Interviewer: This site on an IS110 family transposase mixes greasy side chains with charged ones and exposed backbone. How does a binder cover the first while satisfying the rest?

The target is: MEIVYPRSCGVDVHKSFIVAVICISESVKPKYIKKRFSTFNNQLIQFRDWLIENNCQNVCMESTGKYYIPVYNALEGHISNVVVANPKWVKAIKGEKDDNKDAKWIADLFKFGIVDPAISLKRISASSGIYPLSV

The starting 84-residue minibinder is: NEEEKEKLKREIYELYRRIKEIVKELLRRNPGNNLPPPSIVRQLLPIAKKVVDRVKSYNESEEQLETMLKVLEKILRVLRRFRQ

Predicted structure:
Amino acid sequence: MEIVYPRSCGVDVHKSFIVAVICISESVKPKYIKKRFSTFNNQLIQFRDWLIENNCQNVCMESTGKYYIPVYNALEGHISNVVVANPKWVKAIKGEKDDNKDAKWIADLFKFGIVDPAISLKRISASSGIYPLSV
Amino acid sequence: NEEEKEKLKREIYELYRRIKEIVKELLRRNPGNNLPPPSIVRQLLPIAKKVVDRVKSYNESEEQLETMLKVLEKILRVLRRFRQ
């Protein structure tokens, strides 16, 4: 399969906000949807709901340090595939001066399965036993 | 080790050359941008080019060059699936 995640979300995580891009590759040309959310809890819930509204269950985020943790926690249990990427994969293509497209590059790398996860979350049902999900 | 870095750079350039050749072949067979293979091919080449441009622009560590090589290897693997 040439595209691993036909709907992939790349997230560029900052201390007080995130930039998220969903790449939709189910038609001839990819479509990109971009949105910014603060890291307040109500905003991270809106991010989660936005992913669900766009049928996106595959999320890859890049973060220096621990700023990803609140974002990860907001998605846990609601989004089936949430990955925290080792920065080295995104750094391989990142320009020093152009951070405007970082979330887009993360989404592109993720949809083709180029990024190896630093952390991979298996979805755990809140009401029943554990079911393995794809990584 | 500067010798190992130069070896990795040569491998990166060779993989990029092979990627360009496969992209050219795939686009010739499927000239329209409306088919999934040509659209996907056009998305992968810019990623490969950014890797090479970064190698040319910076003195990257051996570890980073190894990661860059792996990015190109994964791109080549994806492109080869379309040649069938």

Designer: Initially it has no reliable modelled placement. All structures and outcomes here are computed, with no measured affinities behind them. Each candidate is compared with the incumbent, the best design so far.

Interviewer: What about arginine in place of binder Lys50, glutamine in place of Tyr58 and leucine in place of Gln64?

Designer: Together they are predicted to be beneficial and carry forward. A defined pose appears: Arg50 lies against target Ile93 and Trp105, Leu64 meets target Lys91 and Ala92, and Gln58 grazes target Glu96. No single change can be credited.

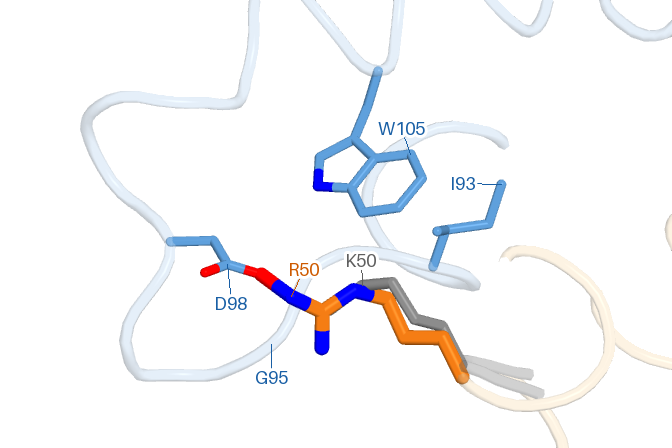
Arginine in place of Lys50, with the old side chain gray, the new orange, and target residues including Ile93 and Trp105 blue. Throughout, dashed lines are the polar contacts of just the one model drawn; the text goes by what most predictions agree on, which may be fewer bonds.

Interviewer: Methionine in place of Ile47, and isoleucine in place of both Arg54 and Val71?

Designer: The prediction is neutral, so the incumbent stays. Met47 trades target Ile93 for Asp108 and Phe112, while Ile54 gives up hydrogen bonds to the target backbone. The pose shifts, and gains and losses may cancel.

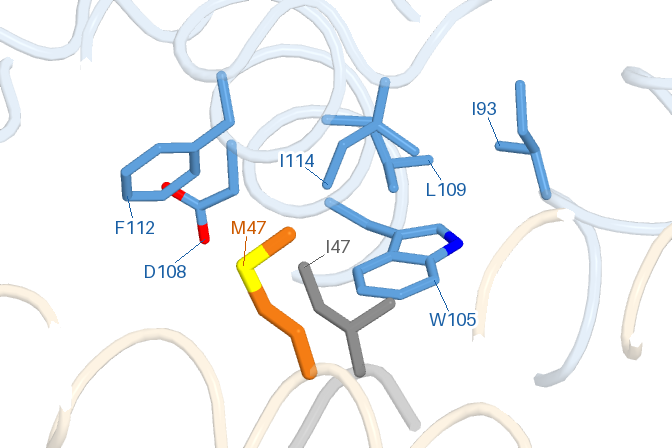
Methionine in place of Ile47, with target Ile93, Trp105, Asp108 and Phe112.

Interviewer: Phenylalanine in place of Lys7, in the first helix?

Designer: That is predicted to be deleterious. The placement becomes uncertain, though Lys7 has no steady target contact, so the contacts offer no explanation.

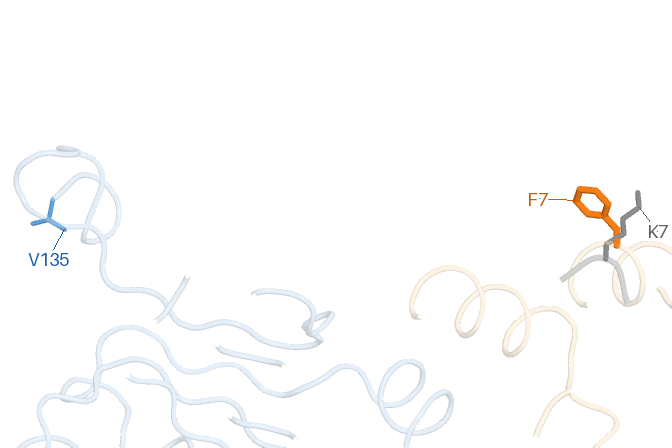
Phenylalanine in place of Lys7, with target Val135.

Interviewer: Valine in place of Met68, with tyrosine in place of Lys70 and Lys74?

Designer: Strongly deleterious, by prediction, leaving no dependable pose. The original third-helix residues cover target Ala92, Trp89 and Ile114, and Lys74 forms a salt bridge with target Asp116. Lost charge pairing or crowding by the rings could be responsible.

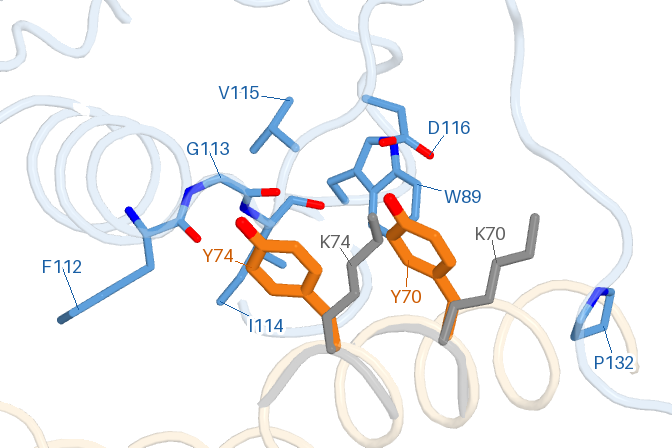
Tyrosine in place of Lys70 and Lys74, overlaid on the earlier pose, with target Trp89, Ile114 and Asp116.

Interviewer: Isoleucine in place of Glu11, histidine in place of Arg54 and threonine in place of Glu73?

Designer: This candidate is predicted to be deleterious and lacks a settled placement. Of the original three, only Arg54 steadily contacts the target, hydrogen-bonding to its Lys91 and Lys94 backbone. Losing that might matter, but the earlier isoleucine candidate holds a pose without it.

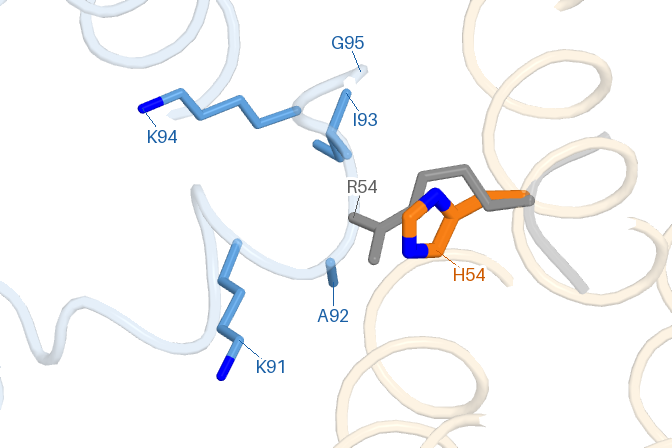
Histidine in place of Arg54, overlaid on the earlier pose, with target Lys91 and Lys94.

Interviewer: Arginine in place of Pro36, in the second helix?

Designer: The change is predicted to be beneficial and is kept. Proline makes no lasting contact, whereas arginine hydrogen-bonds to the backbone of target Ser25, Glu26 and Ser27. Its length and multiple donors plausibly suit that loop.

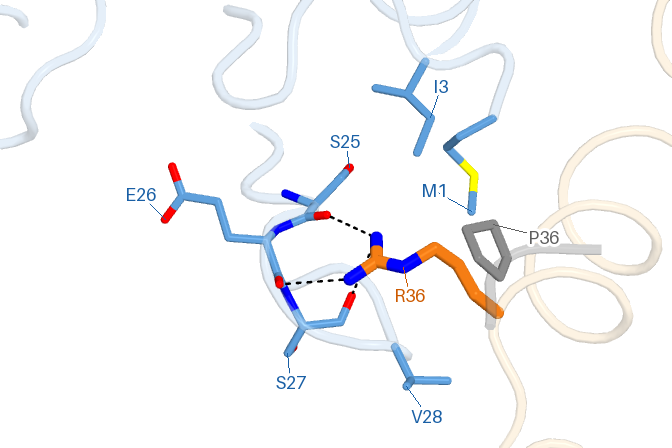
Arginine in place of Pro36, with target Ser25, Glu26 and Ser27.

Interviewer: And isoleucine in place of Val71, alone?

Designer: Predicted to be beneficial, it joins the incumbent. Both side chains rest against target Trp89 and Ile114, so the extra carbon probably fills that hydrophobic space better.

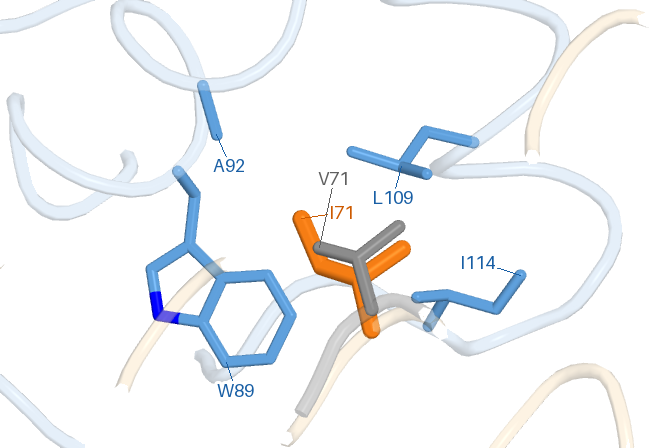
Isoleucine in place of Val71, with target Trp89 and Ile114.

Interviewer: Methionine in place of Ile47, with isoleucine in place of Arg54 and Val78?

Designer: This combination is predicted to be beneficial, and all three stay. Flexible Met47 keeps target Trp105 and Phe112 and adds Asp108 and Leu109. Ile78 reaches target Phe112 as well as Glu2. Ile54 exchanges hydrogen bonds for contact with target Gly95. Broader packing seems to outweigh the lost bonds.

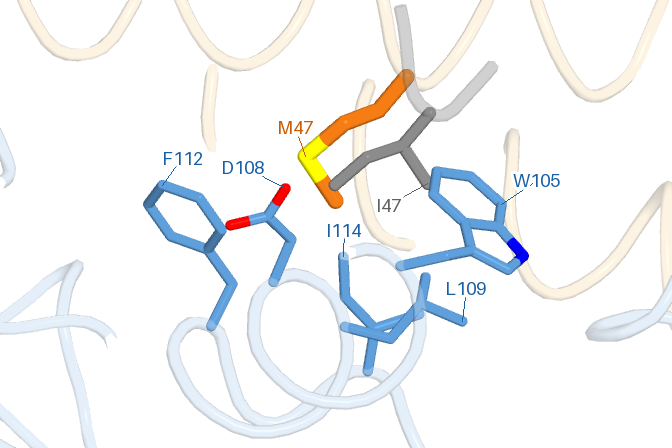
Methionine in place of Ile47, with target Trp105, Asp108, Leu109 and Phe112.

Interviewer: Aspartate in place of Glu63 and serine in place of Arg81?

Designer: The pair is predicted to be beneficial and is retained. Asp63 preserves a salt bridge to target Lys88, and Ser81 only brushes target Glu2. Some packing elsewhere disappears, so the contacts leave this gain unexplained.

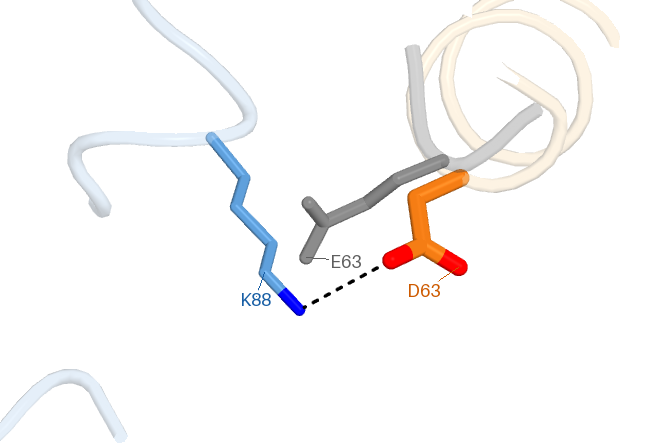
Aspartate in place of Glu63, with target Lys88.

Interviewer: Leucine in place of Gln43?

Designer: The predicted effect is strongly deleterious, with no reliable pose. Glutamine sits against target Pro30 and hydrogen-bonds to target Lys111. Leucine's side chain cannot make that bond, which may help position the second helix.

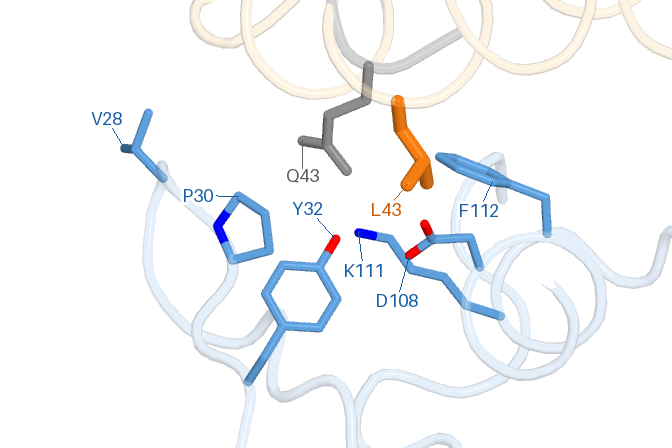
Leucine in place of Gln43, overlaid on the earlier pose, with target Pro30 and Lys111.

Interviewer: Methionine in place of Asn33, phenylalanine in place of Arg36 and tyrosine in place of Gln58?

Designer: These are predicted to be strongly deleterious together. Met33 loses target Lys29, and Phe36 loses arginine's backbone bonds. Tyr58 preserves glutamine's contacts with target Gly95 and Glu96, so suspicion falls on the other two.

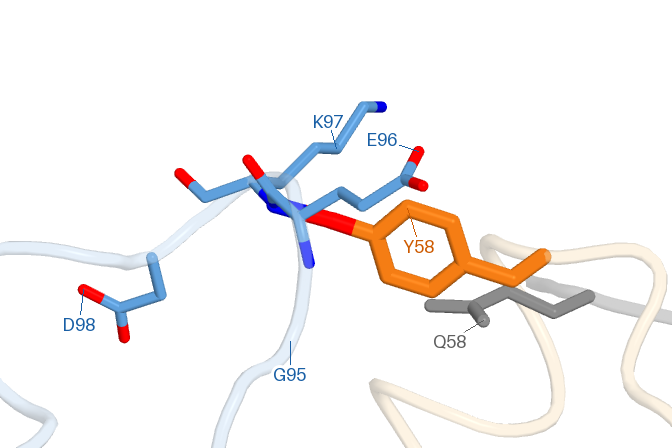
Tyrosine in place of Gln58, with target Gly95 and Glu96.

Interviewer: Tyrosine in place of Leu44?

Designer: It is predicted to be severely deleterious. Leucine nestles against target Phe112, whereas tyrosine yields no convincing placement. Its larger, hydroxyl-tipped ring presumably fits poorly.

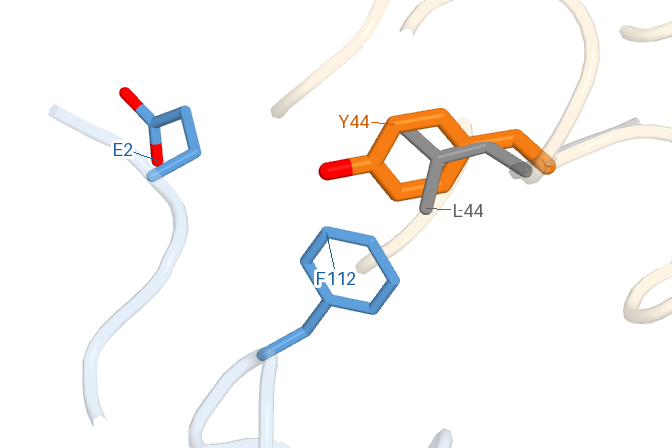
Tyrosine in place of Leu44, with target Glu2 and Phe112.

Interviewer: Lysine in place of Glu60, in the binder's loop?

Designer: That is predicted to be beneficial, giving a new incumbent. Glutamate has no stable partner, but lysine donates hydrogen bonds to the backbone of target Lys91 and Lys94, and binder Ile71 regains target Trp89. This apparently outweighs losing the bridge to target Lys88 and the bond to target Ser25.

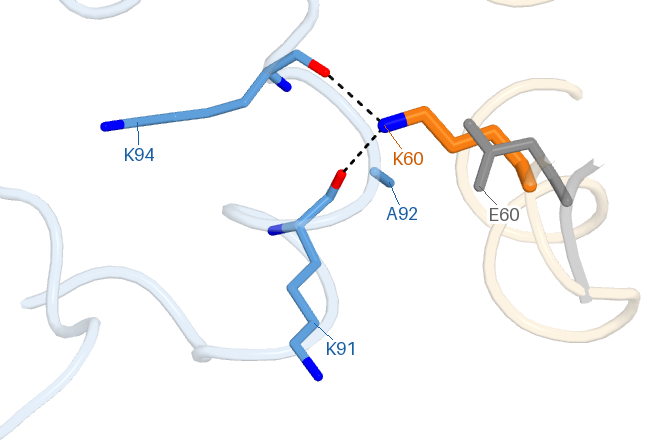
Lysine in place of Glu60, with target Lys91 and Lys94.

Interviewer: Valine in place of Met47, phenylalanine in place of Lys74 and asparagine in place of Ile78?

Designer: The prediction is strongly deleterious. Val47 retains only target Trp105, Asn78 leaves target Glu2 and Phe112 for Met1, and Phe74 still meets target Ile114. Reduced hydrophobic coverage around target Phe112 is a likely cause.

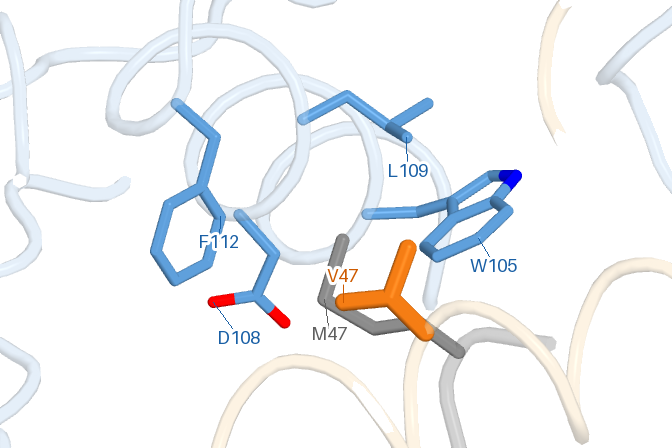
Valine in place of Met47, with target Trp105, Asp108, Leu109 and Phe112.

Interviewer: Glutamate in place of Leu35 and Arg50, with proline in place of Ile71?

Designer: This set is predicted to be highly deleterious, and the pose is unresolved. Leu35 only skims target Val28, but Arg50 covers target Trp105, and Ile71 covers target Trp89 and Ile114. Glutamate suits an aromatic face poorly and proline disrupts helices, so either could contribute.

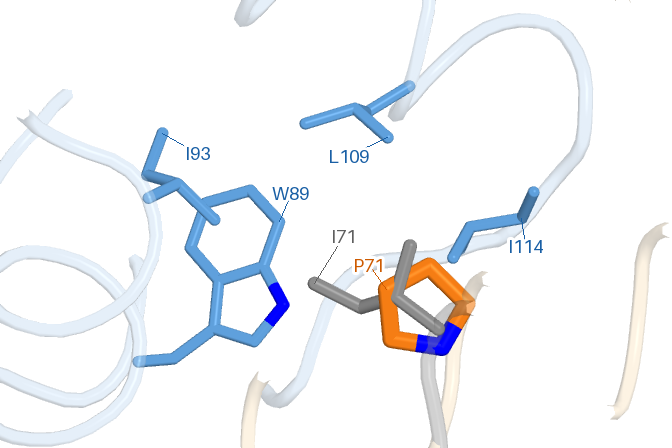
Proline in place of Ile71, overlaid on the earlier pose, with target Trp89 and Ile114.

Interviewer: Tryptophan in place of Leu64?

Designer: A deleterious effect is predicted. Tryptophan adds a backbone bond to target Lys91 but loses target Lys88, and binder Lys60 loses its backbone bonds. The bulk may displace the neighbouring binder loop.

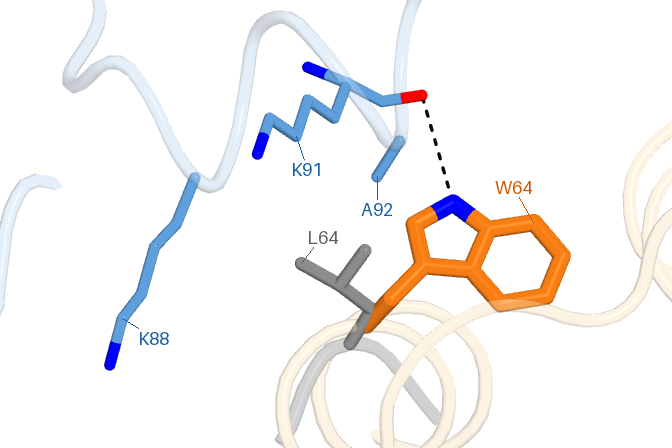
Tryptophan in place of Leu64, with target Lys88, Lys91 and Ala92.

Interviewer: Valine in place of Leu64?

Designer: It is predicted to be neutral, so leucine stays. Valine keeps target Lys91 and Ala92 but misses Lys88, to which binder Asp63 regains its salt bridge, perhaps compensating.

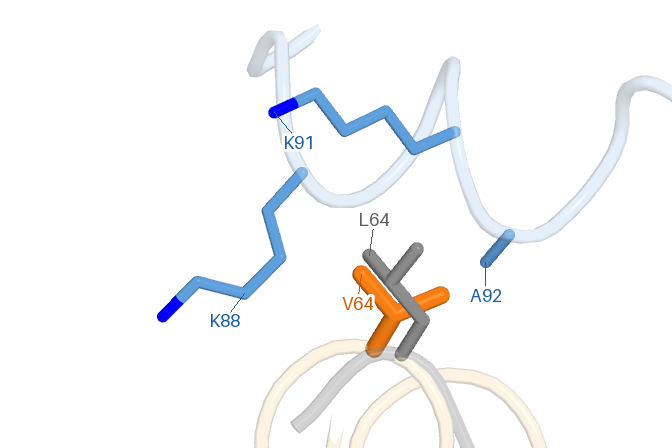
Valine in place of Leu64, with target Lys88, Lys91 and Ala92.

Interviewer: Lysine in place of Arg36 and valine in place of Ile71?

Designer: Together they are predicted to be deleterious. Arg36 now rests on target Met1, whereas lysine merely grazes the target loop from Ser25 to Val28. Val71 keeps isoleucine's partners but reverses an earlier gain. Both may contribute.

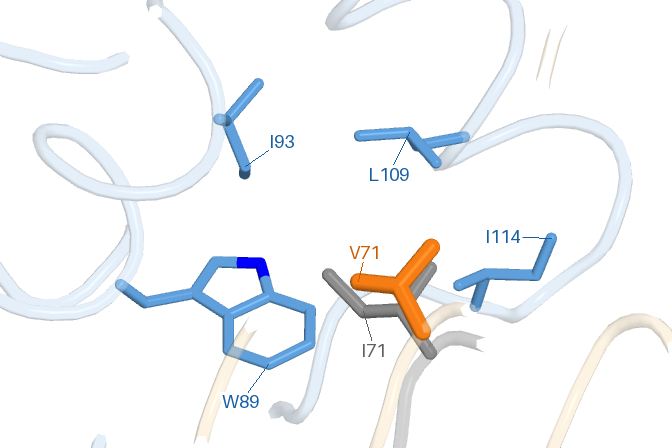
Valine in place of Ile71, with target Trp89 and Ile114.

Interviewer: Which design is best overall?

Designer: The incumbent that introduces Lys60, predicted to be far better than the start, with a confidently modelled interface: NEEEKEKLKREIYELYRRIKEIVKELLRRNPGNNLRPPSIVRQLLPMAKRVVDIVKSQNKSEDLLETMLKILEKILRILRSFRQ

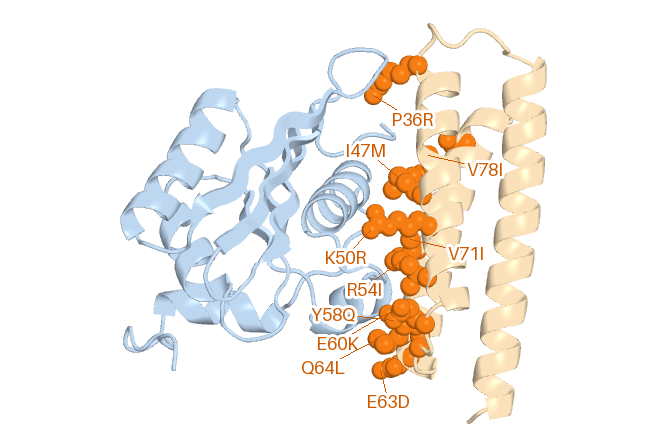
The final complex, with the target pale blue, the binder pale orange and side chains differing from the start as orange spheres.

Interviewer: What does this target want from a binder?

Designer: The predictions favor flexible or branched hydrophobic side chains on the second and third helices: Leu44, Met47 and Ile78 around target Phe112, Ile71 against target Trp89 and Ile114, and leucine or valine at binder position 64. Binder Met47 and Arg50 cover target Trp105.

Around that core they favor hydrogen-bond donors: Gln43 for target Lys111, Lys60 for the target backbone, and arginine at binder position 36, although its contacts vary. They disfavor large aromatics at binder positions 7, 44 and 64, and leucine at 43. Less certainly, since these changes come in groups, they argue against valine at 47, glutamate at 50, proline at 71 and asparagine at 78.